# Editing a minibinder against YxjI

YxjI is an uncharacterized protein from Bacillus subtilis. The site considered here spans helices, strands and loops, mixing hydrophobic and charged side chains.

Target sequence: MIELFMKQKMFSFKDAFHIYDRDEQETFKVEGRFFSLGDSLQMTDSSGKTLVSIEQKLMSLLPRYEISIGGKTVCEVTKKVTFSKPKFVISGLNWEIDGDLWRDEFQLTDGENVRMSVSKKWLSWGDSYHLQIAYEEDVLICTAIAIVLDMVLYNDEDESIF

Starting binder, 66 residues: NTLRAIVKRAMRRTRAELRATLREARKRGPGGETAAERREIERLSAILNVLDFLNDPVYIARVLAQ

This is the structural model for those sequences.
Amino acid sequence: MIELFMKQKMFSFKDAFHIYDRDEQETFKVEGRFFSLGDSLQMTDSSGKTLVSIEQKLMSLLPRYEISIGGKTVCEVTKKVTFSKPKFVISGLNWEIDGDLWRDEFQLTDGENVRMSVSKKWLSWGDSYHLQIAYEEDVLICTAIAIVLDMVLYNDEDESIF
Amino acid sequence: NTLRAIVKRAMRRTRAELRATLREARKRGPGGETAAERREIERLSAILNVLDFLNDPVYIARVLAQ
Repeated sequence: MIELFMKQKMFSFKDAFHIYDRDEQETFKVEGRFFSLGDSLQMTDSSGKTLVSIEQKLMSLLPRYEISIGGKTVCEVTKKVTFSKPKFVISGLNWEIDGDLWRDEFQLTDGENVRMSVSKKWLSWGDSYHLQIAYEEDVLICTAIAIVLDMVLYNDEDESIF
Repeated sequence: NTLRAIVKRAMRRTRAELRATLREARKRGPGGETAAERREIERLSAILNVLDFLNDPVYIARVLAQ
């Protein structure tokens, strides 16, 4: 079980942001530049090495993001049209999102096992996701999926950053 | 566009209310939601579902194709 903490609503021009372990040690840094038509982010380790790339697919009517590790596409995250709770498809992996995204209480499953559980924490530096990742090999991909979900769900924040 | 801006503004207000309600309830620890708070959370979530649908690019594309 790997525990990480990341700040909610991290996609303002003001912040490159950091992801911490349970001992408050920085594990990853996430940064990028948002364009009017699409987003590009990278997640790096403490040495500045790029571990994950996240790219918005611009020729899509629905929010769709490609996640790459080691220069190789691992999955795509796509929002679905719905009148109910927000729903996302994770293509390239046989994983599903279960729970309540508005409450920040959900999990990623592969149909048999929980790969990651996400809950809300109210920390001194702001509202945060608590990521509980079951397997070490999933740390990068689970963290990347959480970033995409936050970015898509909170794209309605006040953009008066100008 | 103006419609999307109105929807986004409504979503921000509704989400802020939801966050405030959840934050107050969770100060009392696990299971700290009152019945009134649970009803309010459900109401705000339902509003967010509708606003999120209206904010979707697919809905906008279908409207423009009419």

Every structure and binding verdict here comes from computation, not experiment. Each step edits the reference, meaning the best design so far. Residues are the binder's unless assigned to the target.

## Step 1: isoleucine in place of Val63

What does a slightly larger side chain do in helix 2?

Prediction: The design probably ranks lower, so the reference stays. Neither residue touches the target steadily, leaving no direct explanation.

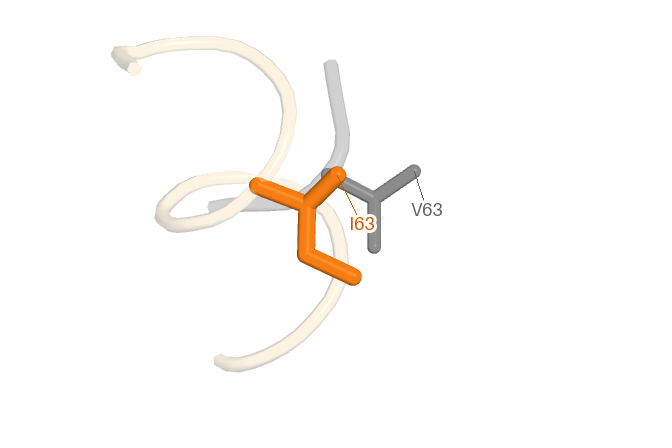
Isoleucine (orange) in place of Val63 (gray), with no target residue (otherwise blue) near enough to draw. Each close-up shows one of several predicted models, with close polar atoms joined by dashes; the description keeps to bonds found in a majority of the models.

## Step 2: valine in place of Arg23

How does a short, branched residue fare in helix 1?

Prediction: It is predicted to bind worse. Both residues lie against target Trp122, but Arg12 and Arg15 lose polar links to target Asp156. Valine's poor fit to helices may contribute.

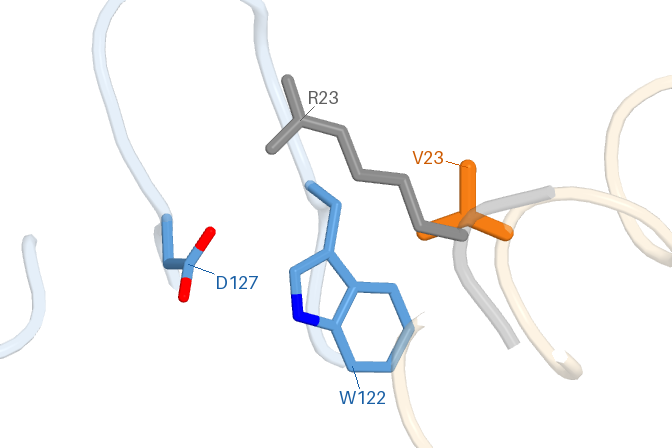
Valine in place of Arg23, with target Trp122 and Asp127.

## Step 3: asparagine in place of Arg12, leucine in place of Arg15 and Arg62, tryptophan in place of Phe53

What follows from fewer charges and a larger ring?

Prediction: The design ranks far lower, with no reliable placement. Arg12 and Arg15 had engaged target Asp156, Phe53 had covered target Val81 and Phe83, and Arg62 had no steady partner. No single edit can be blamed.

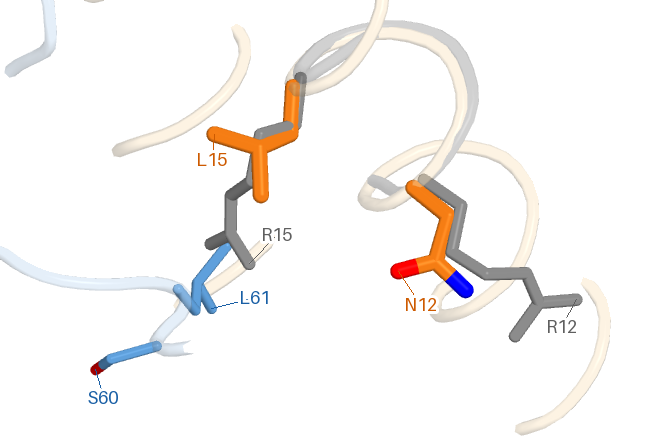
Leucine in place of Arg15 and asparagine in place of Arg12, binders superimposed, with target Ser60 and Leu61.

## Step 4: glutamine in place of Asp56

Does this charge in helix 2 matter?

Prediction: The ranking hardly moves, and aspartate stays. Its salt bridge to target Lys79 gives way to glancing contact, so that bridge appears dispensable here.

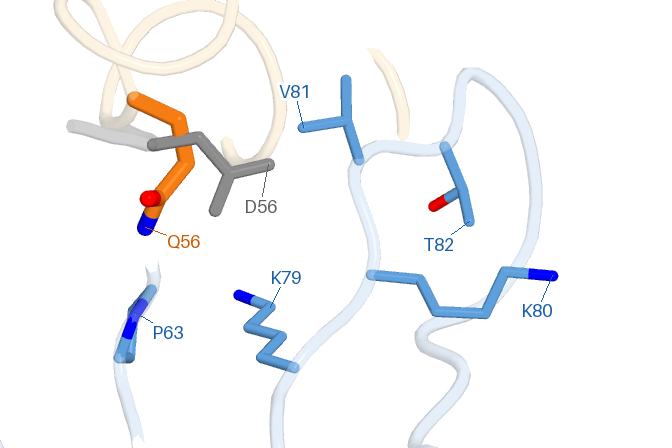
Glutamine in place of Asp56, with target Pro63, Lys79 and Val81.

## Step 5: arginine in place of Met11 and Tyr59

What does an extra arginine on each helix do?

Prediction: The pair probably ranks lower and is dropped. Met11 grazed target Trp102, whereas Arg11 hydrogen-bonds to the backbone of target Leu153. Position 59, previously unengaged, only brushes target Gln56. Arg19 now nears target Lys120, a possible source of repulsion.

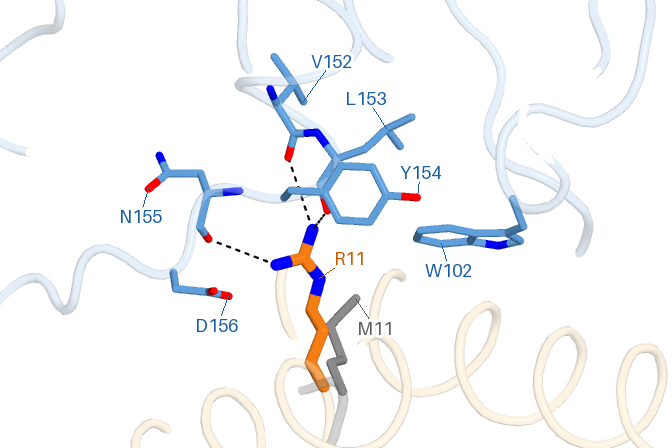
Arginine in place of Met11, with target Trp102, Leu153 and Asp156.

## Step 6: tryptophan in place of Arg19, tyrosine in place of Arg23

How do two aromatic rings fare on helix 1?

Prediction: They come out far behind in the prediction, without a dependable pose. Arg19 had been near the like charge of target Lys9, and Arg23 against target Trp122. Added bulk or lost charge could be responsible.

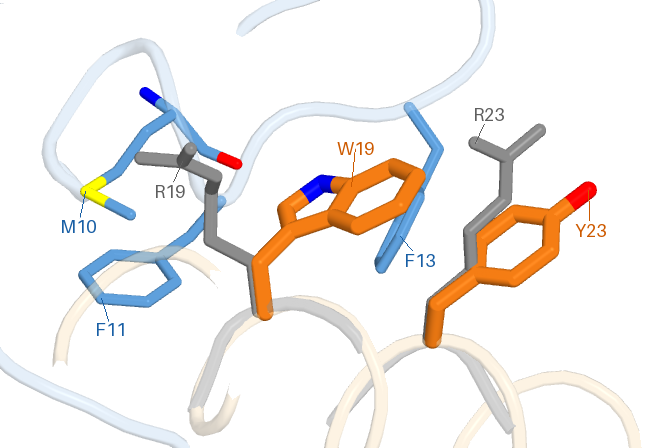
Tryptophan in place of Arg19 and tyrosine in place of Arg23, binders superimposed, with target Met10, Phe11 and Phe13.

## Step 7: isoleucine in place of Arg15, arginine in place of Leu18, aspartate in place of Glu33, lysine in place of Pro57

What happens when both helices and their connecting loop change?

Prediction: Binding is predicted to be far worse, and the placement is uncertain. Arg15 and Leu18 had rested on target Trp102, Glu33 had paired with target Arg103, and Pro57 had met target Leu61 and Pro63. Disturbed packing around that tryptophan is one plausible cause.

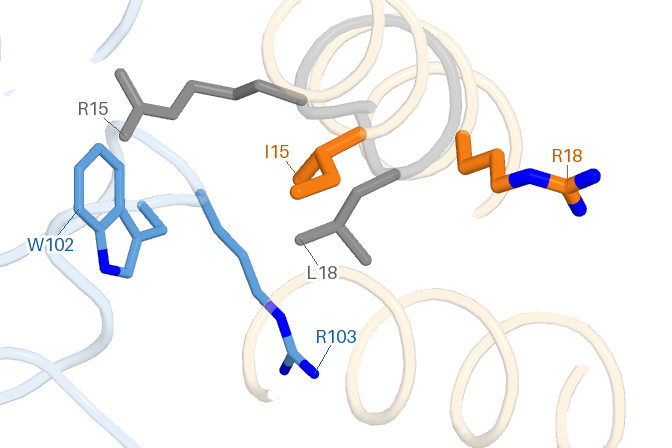
Isoleucine in place of Arg15 and arginine in place of Leu18, binders superimposed, with target Trp102 and Arg103.

## Step 8: arginine in place of Lys8, glutamate in place of Ser45 and Asp56, leucine in place of Ala61

What comes of enlarging these helical side chains?

Prediction: The design ranks far lower and cannot be placed reliably. Lys8 had touched target Asp156, Asp56 had paired with target Lys79, and the others made only faint contact. Glu45 might repel target Asp100, but its effect is not isolated.

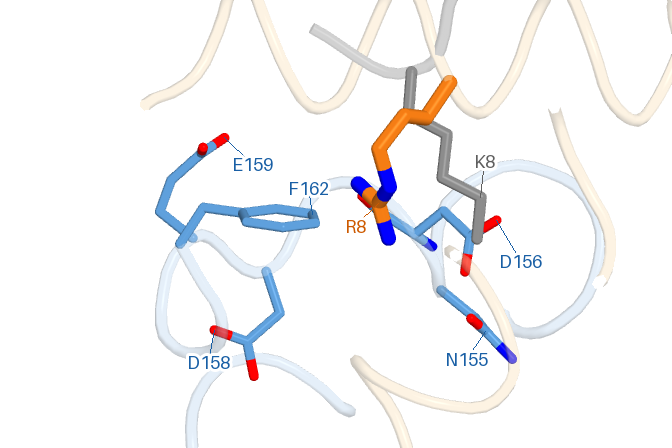
Arginine in place of Lys8, with target Asp156, Asp158 and Glu159.

## Step 9: lysine in place of Ser45

How does a long, positive side chain fare here in helix 2?

Prediction: It is predicted to bind better, giving a new reference. Serine only grazed target Trp102; lysine lies against that ring and forms a salt bridge with target Asp100. Its hydrocarbon stem and charged tip apparently outweigh repulsion from nearby target Arg103.

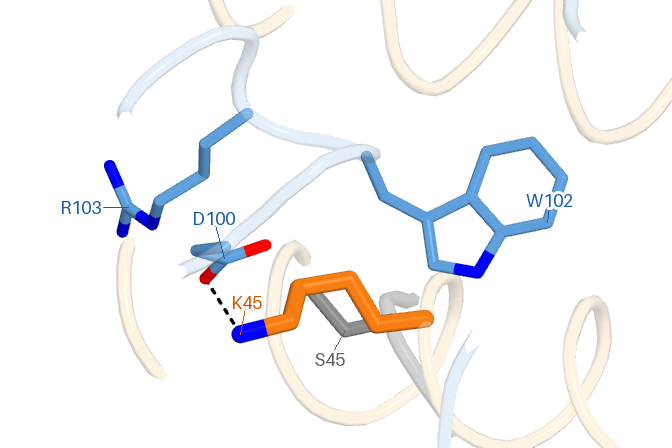
Lysine in place of Ser45, with target Asp100, Trp102 and Arg103.

## Step 10: threonine in place of Arg9, proline in place of Val50, lysine in place of Pro57, isoleucine in place of Val63

What do these edits, mostly in helix 2, do together?

Prediction: The design ranks higher, and all four carry forward. None of the replaced residues had a steady partner in the reference. The binder shifts, bringing Pro50 against target Phe83 and Ile63 against target Leu61, while Thr9 and Lys57 stay unengaged. Broader hydrophobic contact may explain the gain, which belongs to the set.

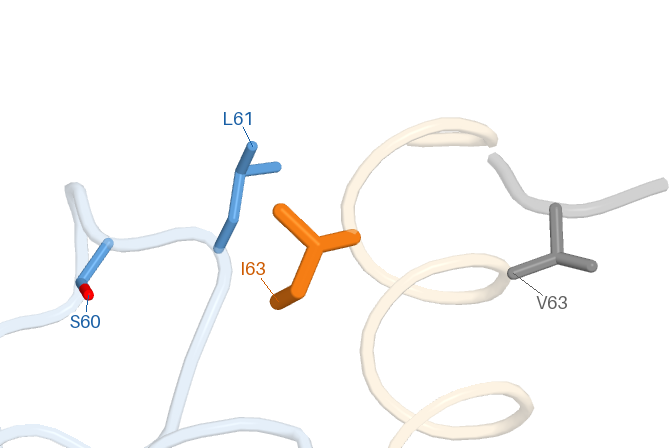
Isoleucine in place of Val63, binders superimposed, with target Ser60 and Leu61.

## Step 11: valine in place of Asp56, tryptophan in place of Ile63

How does a more hydrophobic helix 2 fare?

Prediction: It falls far behind in the prediction, with no trustworthy pose. Valine cannot reproduce the salt bridge to target Lys79, and tryptophan may crowd target Leu61, where isoleucine fitted. Either could matter.

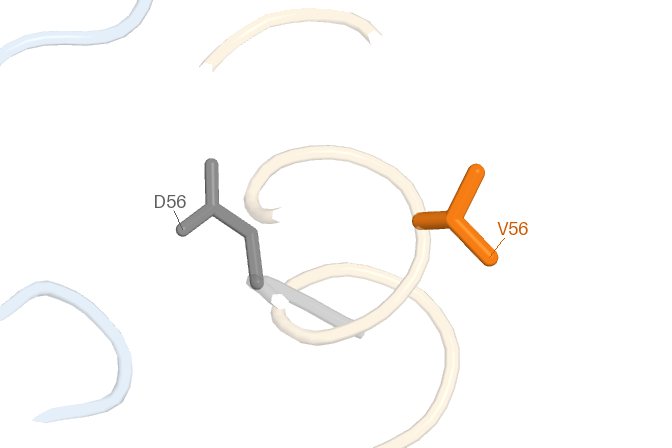
Valine in place of Asp56, binders superimposed, with no target residue near enough to draw.

## Step 12: lysine in place of Arg38, valine in place of Ile63

Do conservative edits in helix 2 register?

Prediction: The design ranks about level, and the reference stands. Position 38 loses a faint contact with target Arg103, while valine still reaches target Leu61, suggesting that either branched residue serves.

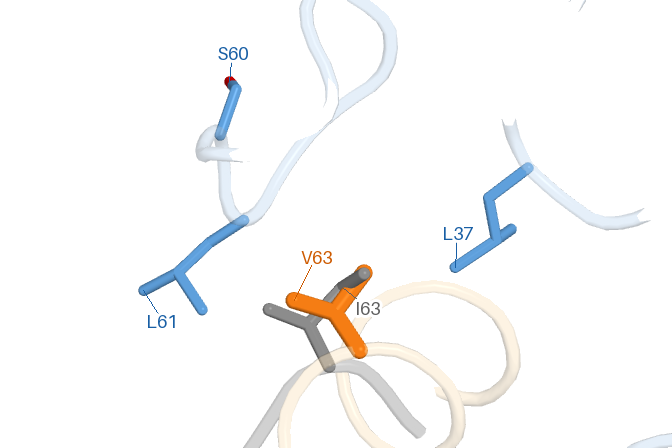
Valine in place of Ile63, with target Leu37, Ser60 and Leu61.

## Step 13: methionine in place of Phe53

Does helix 2 need this ring?

Prediction: Expected binding is about the same, and phenylalanine stays. Methionine loses target Val81 but still meets target Thr82 and Phe83, so a flexible hydrophobic chain seems adequate.

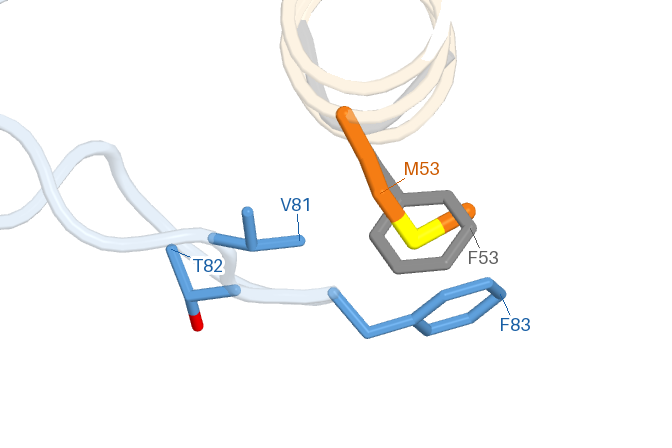
Methionine in place of Phe53, with target Val81, Thr82 and Phe83.

## Step 14: alanine in place of Arg23

What does trimming this helix 1 residue do?

Prediction: The rank is essentially unchanged, and arginine stays. Alanine keeps contact with target Trp122 but gives up a salt bridge to target Asp127. Unlike valine, it suits helices, which may explain the contrast with step 2, although the reference also differs.

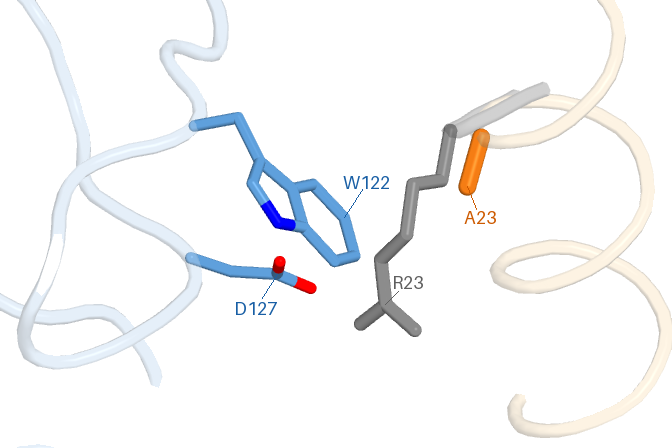
Alanine in place of Arg23, with target Trp122 and Asp127.

## Step 15: glutamine in place of Glu42

What happens when this helix 2 acid becomes an amide?

Prediction: The design is predicted to bind worse. Glutamate only skimmed target Arg103, and glutamine has no steady partner. The charge may matter anyway, since electrostatic attraction extends beyond direct contact.

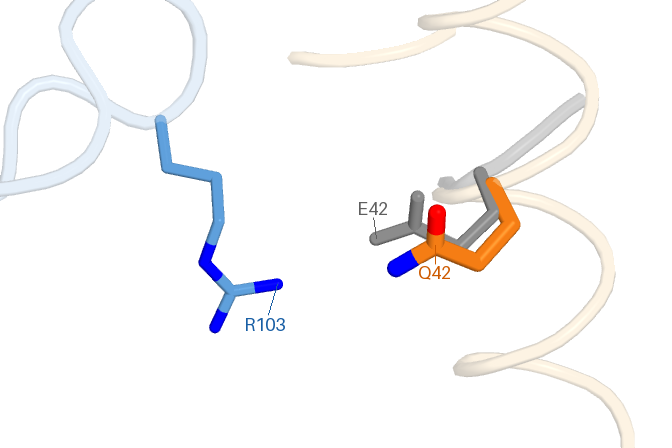
Glutamine in place of Glu42, with target Arg103.

## Step 16: alanine in place of Arg23, arginine in place of Glu42

How does the trim combine with a charge reversal?

Prediction: The pair ranks far lower, its placement uncertain. Alanine alone was neutral, which points to Arg42 or the combination. Repulsion from target Arg103 would fit both edits tried at position 42.

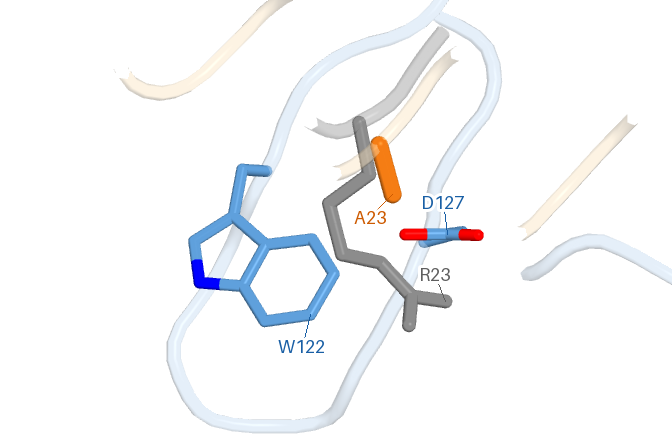
Alanine in place of Arg23, with target Trp122 and Asp127.

## Step 17: tyrosine in place of Arg15

What does a polar ring do here in helix 1?

Prediction: It comes out behind in the prediction. Tyrosine retains target Trp102 and Tyr154, touches target Met10 and hydrogen-bonds to target Gln8 and Asp104. However, the bond to the backbone of target Leu153 disappears. That bond, or arginine's charge, may be worth more than the additions.

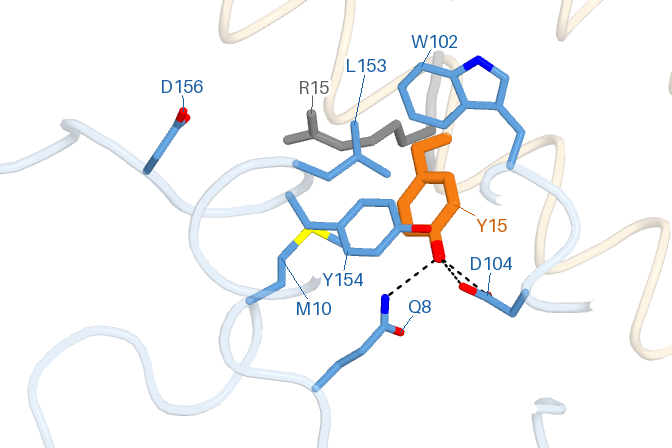
Tyrosine in place of Arg15, with target Gln8, Trp102, Asp104, Leu153 and Tyr154.

## Step 18: lysine in place of Arg4, isoleucine in place of Leu22, arginine in place of Tyr59, valine in place of Ile63

How do three conservative edits and a new charge add up?

Prediction: The result is roughly a tie, and none is kept. Positions 22 and 63 retain their partners, and Lys4 reaches target Asp158. Arg59 trades tyrosine's hydrogen bond to target Gln56 for bonds to the target backbone at Ser60 and Leu61 and a salt bridge to target Glu157. The contacts do not explain the lack of gain.

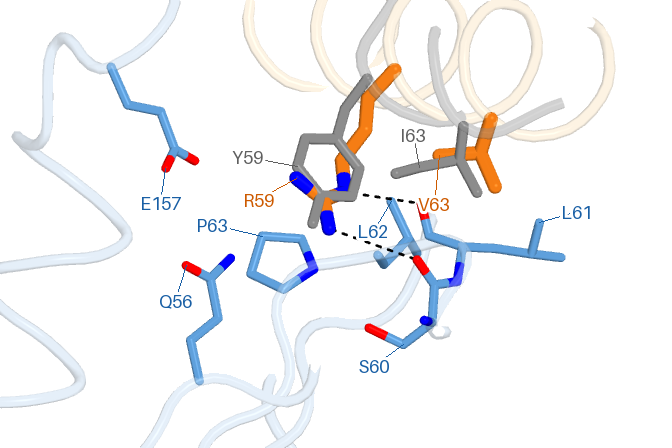
Arginine in place of Tyr59 and valine in place of Ile63, with target Gln56, Ser60, Leu61 and Glu157.

## Step 19: arginine in place of Met11 and Tyr59

How does the pair from step 5 fare on the present reference?

Prediction: It comes out ahead in the prediction and is kept. Where methionine grazed target Trp102, Arg11 bonds to the backbone of target Leu153 and pairs with target Asp156. Arg59 preserves tyrosine's packing along target Leu61, Leu62 and Pro63, while its hydrogen bond moves from target Gln56 to the backbone of target Leu61. Neither edit is isolated, but the earlier shift in pose may be why the pair now helps.

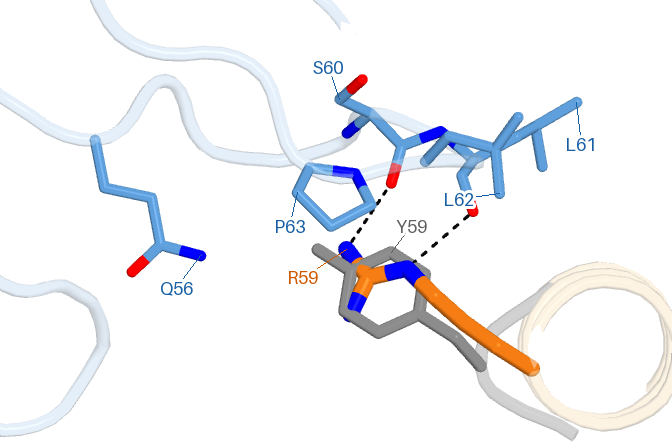
Arginine in place of Tyr59, with target Gln56, Leu61, Leu62 and Pro63.

## What this target wants

The best design comes from step 19, includes the edits of steps 9 and 10, and is predicted to bind far better than the start, with a confidently modelled interface.

Its sequence: NTLRAIVKTARRRTRAELRATLREARKRGPGGETAAERREIERLKAILNPLDFLNDKVRIARILAQ

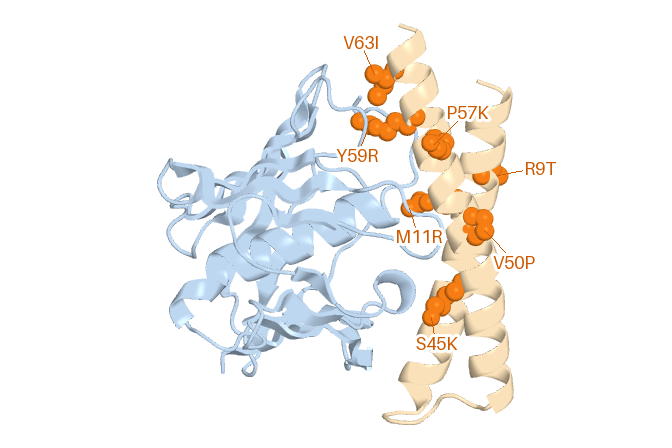
The whole final complex, target pale blue and binder pale orange, with side chains changed from the start as orange spheres.

The predictions favor surrounding target Trp102 with Leu18, Leu48 and the long stems of Arg15 and Lys45, plus a hydrogen bond from Asn49. Complementary charges border this center: arginines at 11 and 15 for target Asp156 and the backbone of target Leu153, lysine at 45 for target Asp100, and acids at 33 and 42 near target Arg103. Asp52 and Asp56 pair with target Lys79, though glutamine was tolerated at 56.

Along helix 2, they favor moderately sized hydrophobic residues: Pro50 and phenylalanine or methionine at 53 against target Phe83, and isoleucine or valine at 63 against target Leu61, with Arg59 alongside.

They disfavor replacing Arg15, removing or reversing the charge at 42, and valine at 23. Both combinations that introduced tryptophan also ranked far lower. Extra contacts alone do not ensure a higher rank, and edits that rank lower on one reference can deserve another try once the pose changes.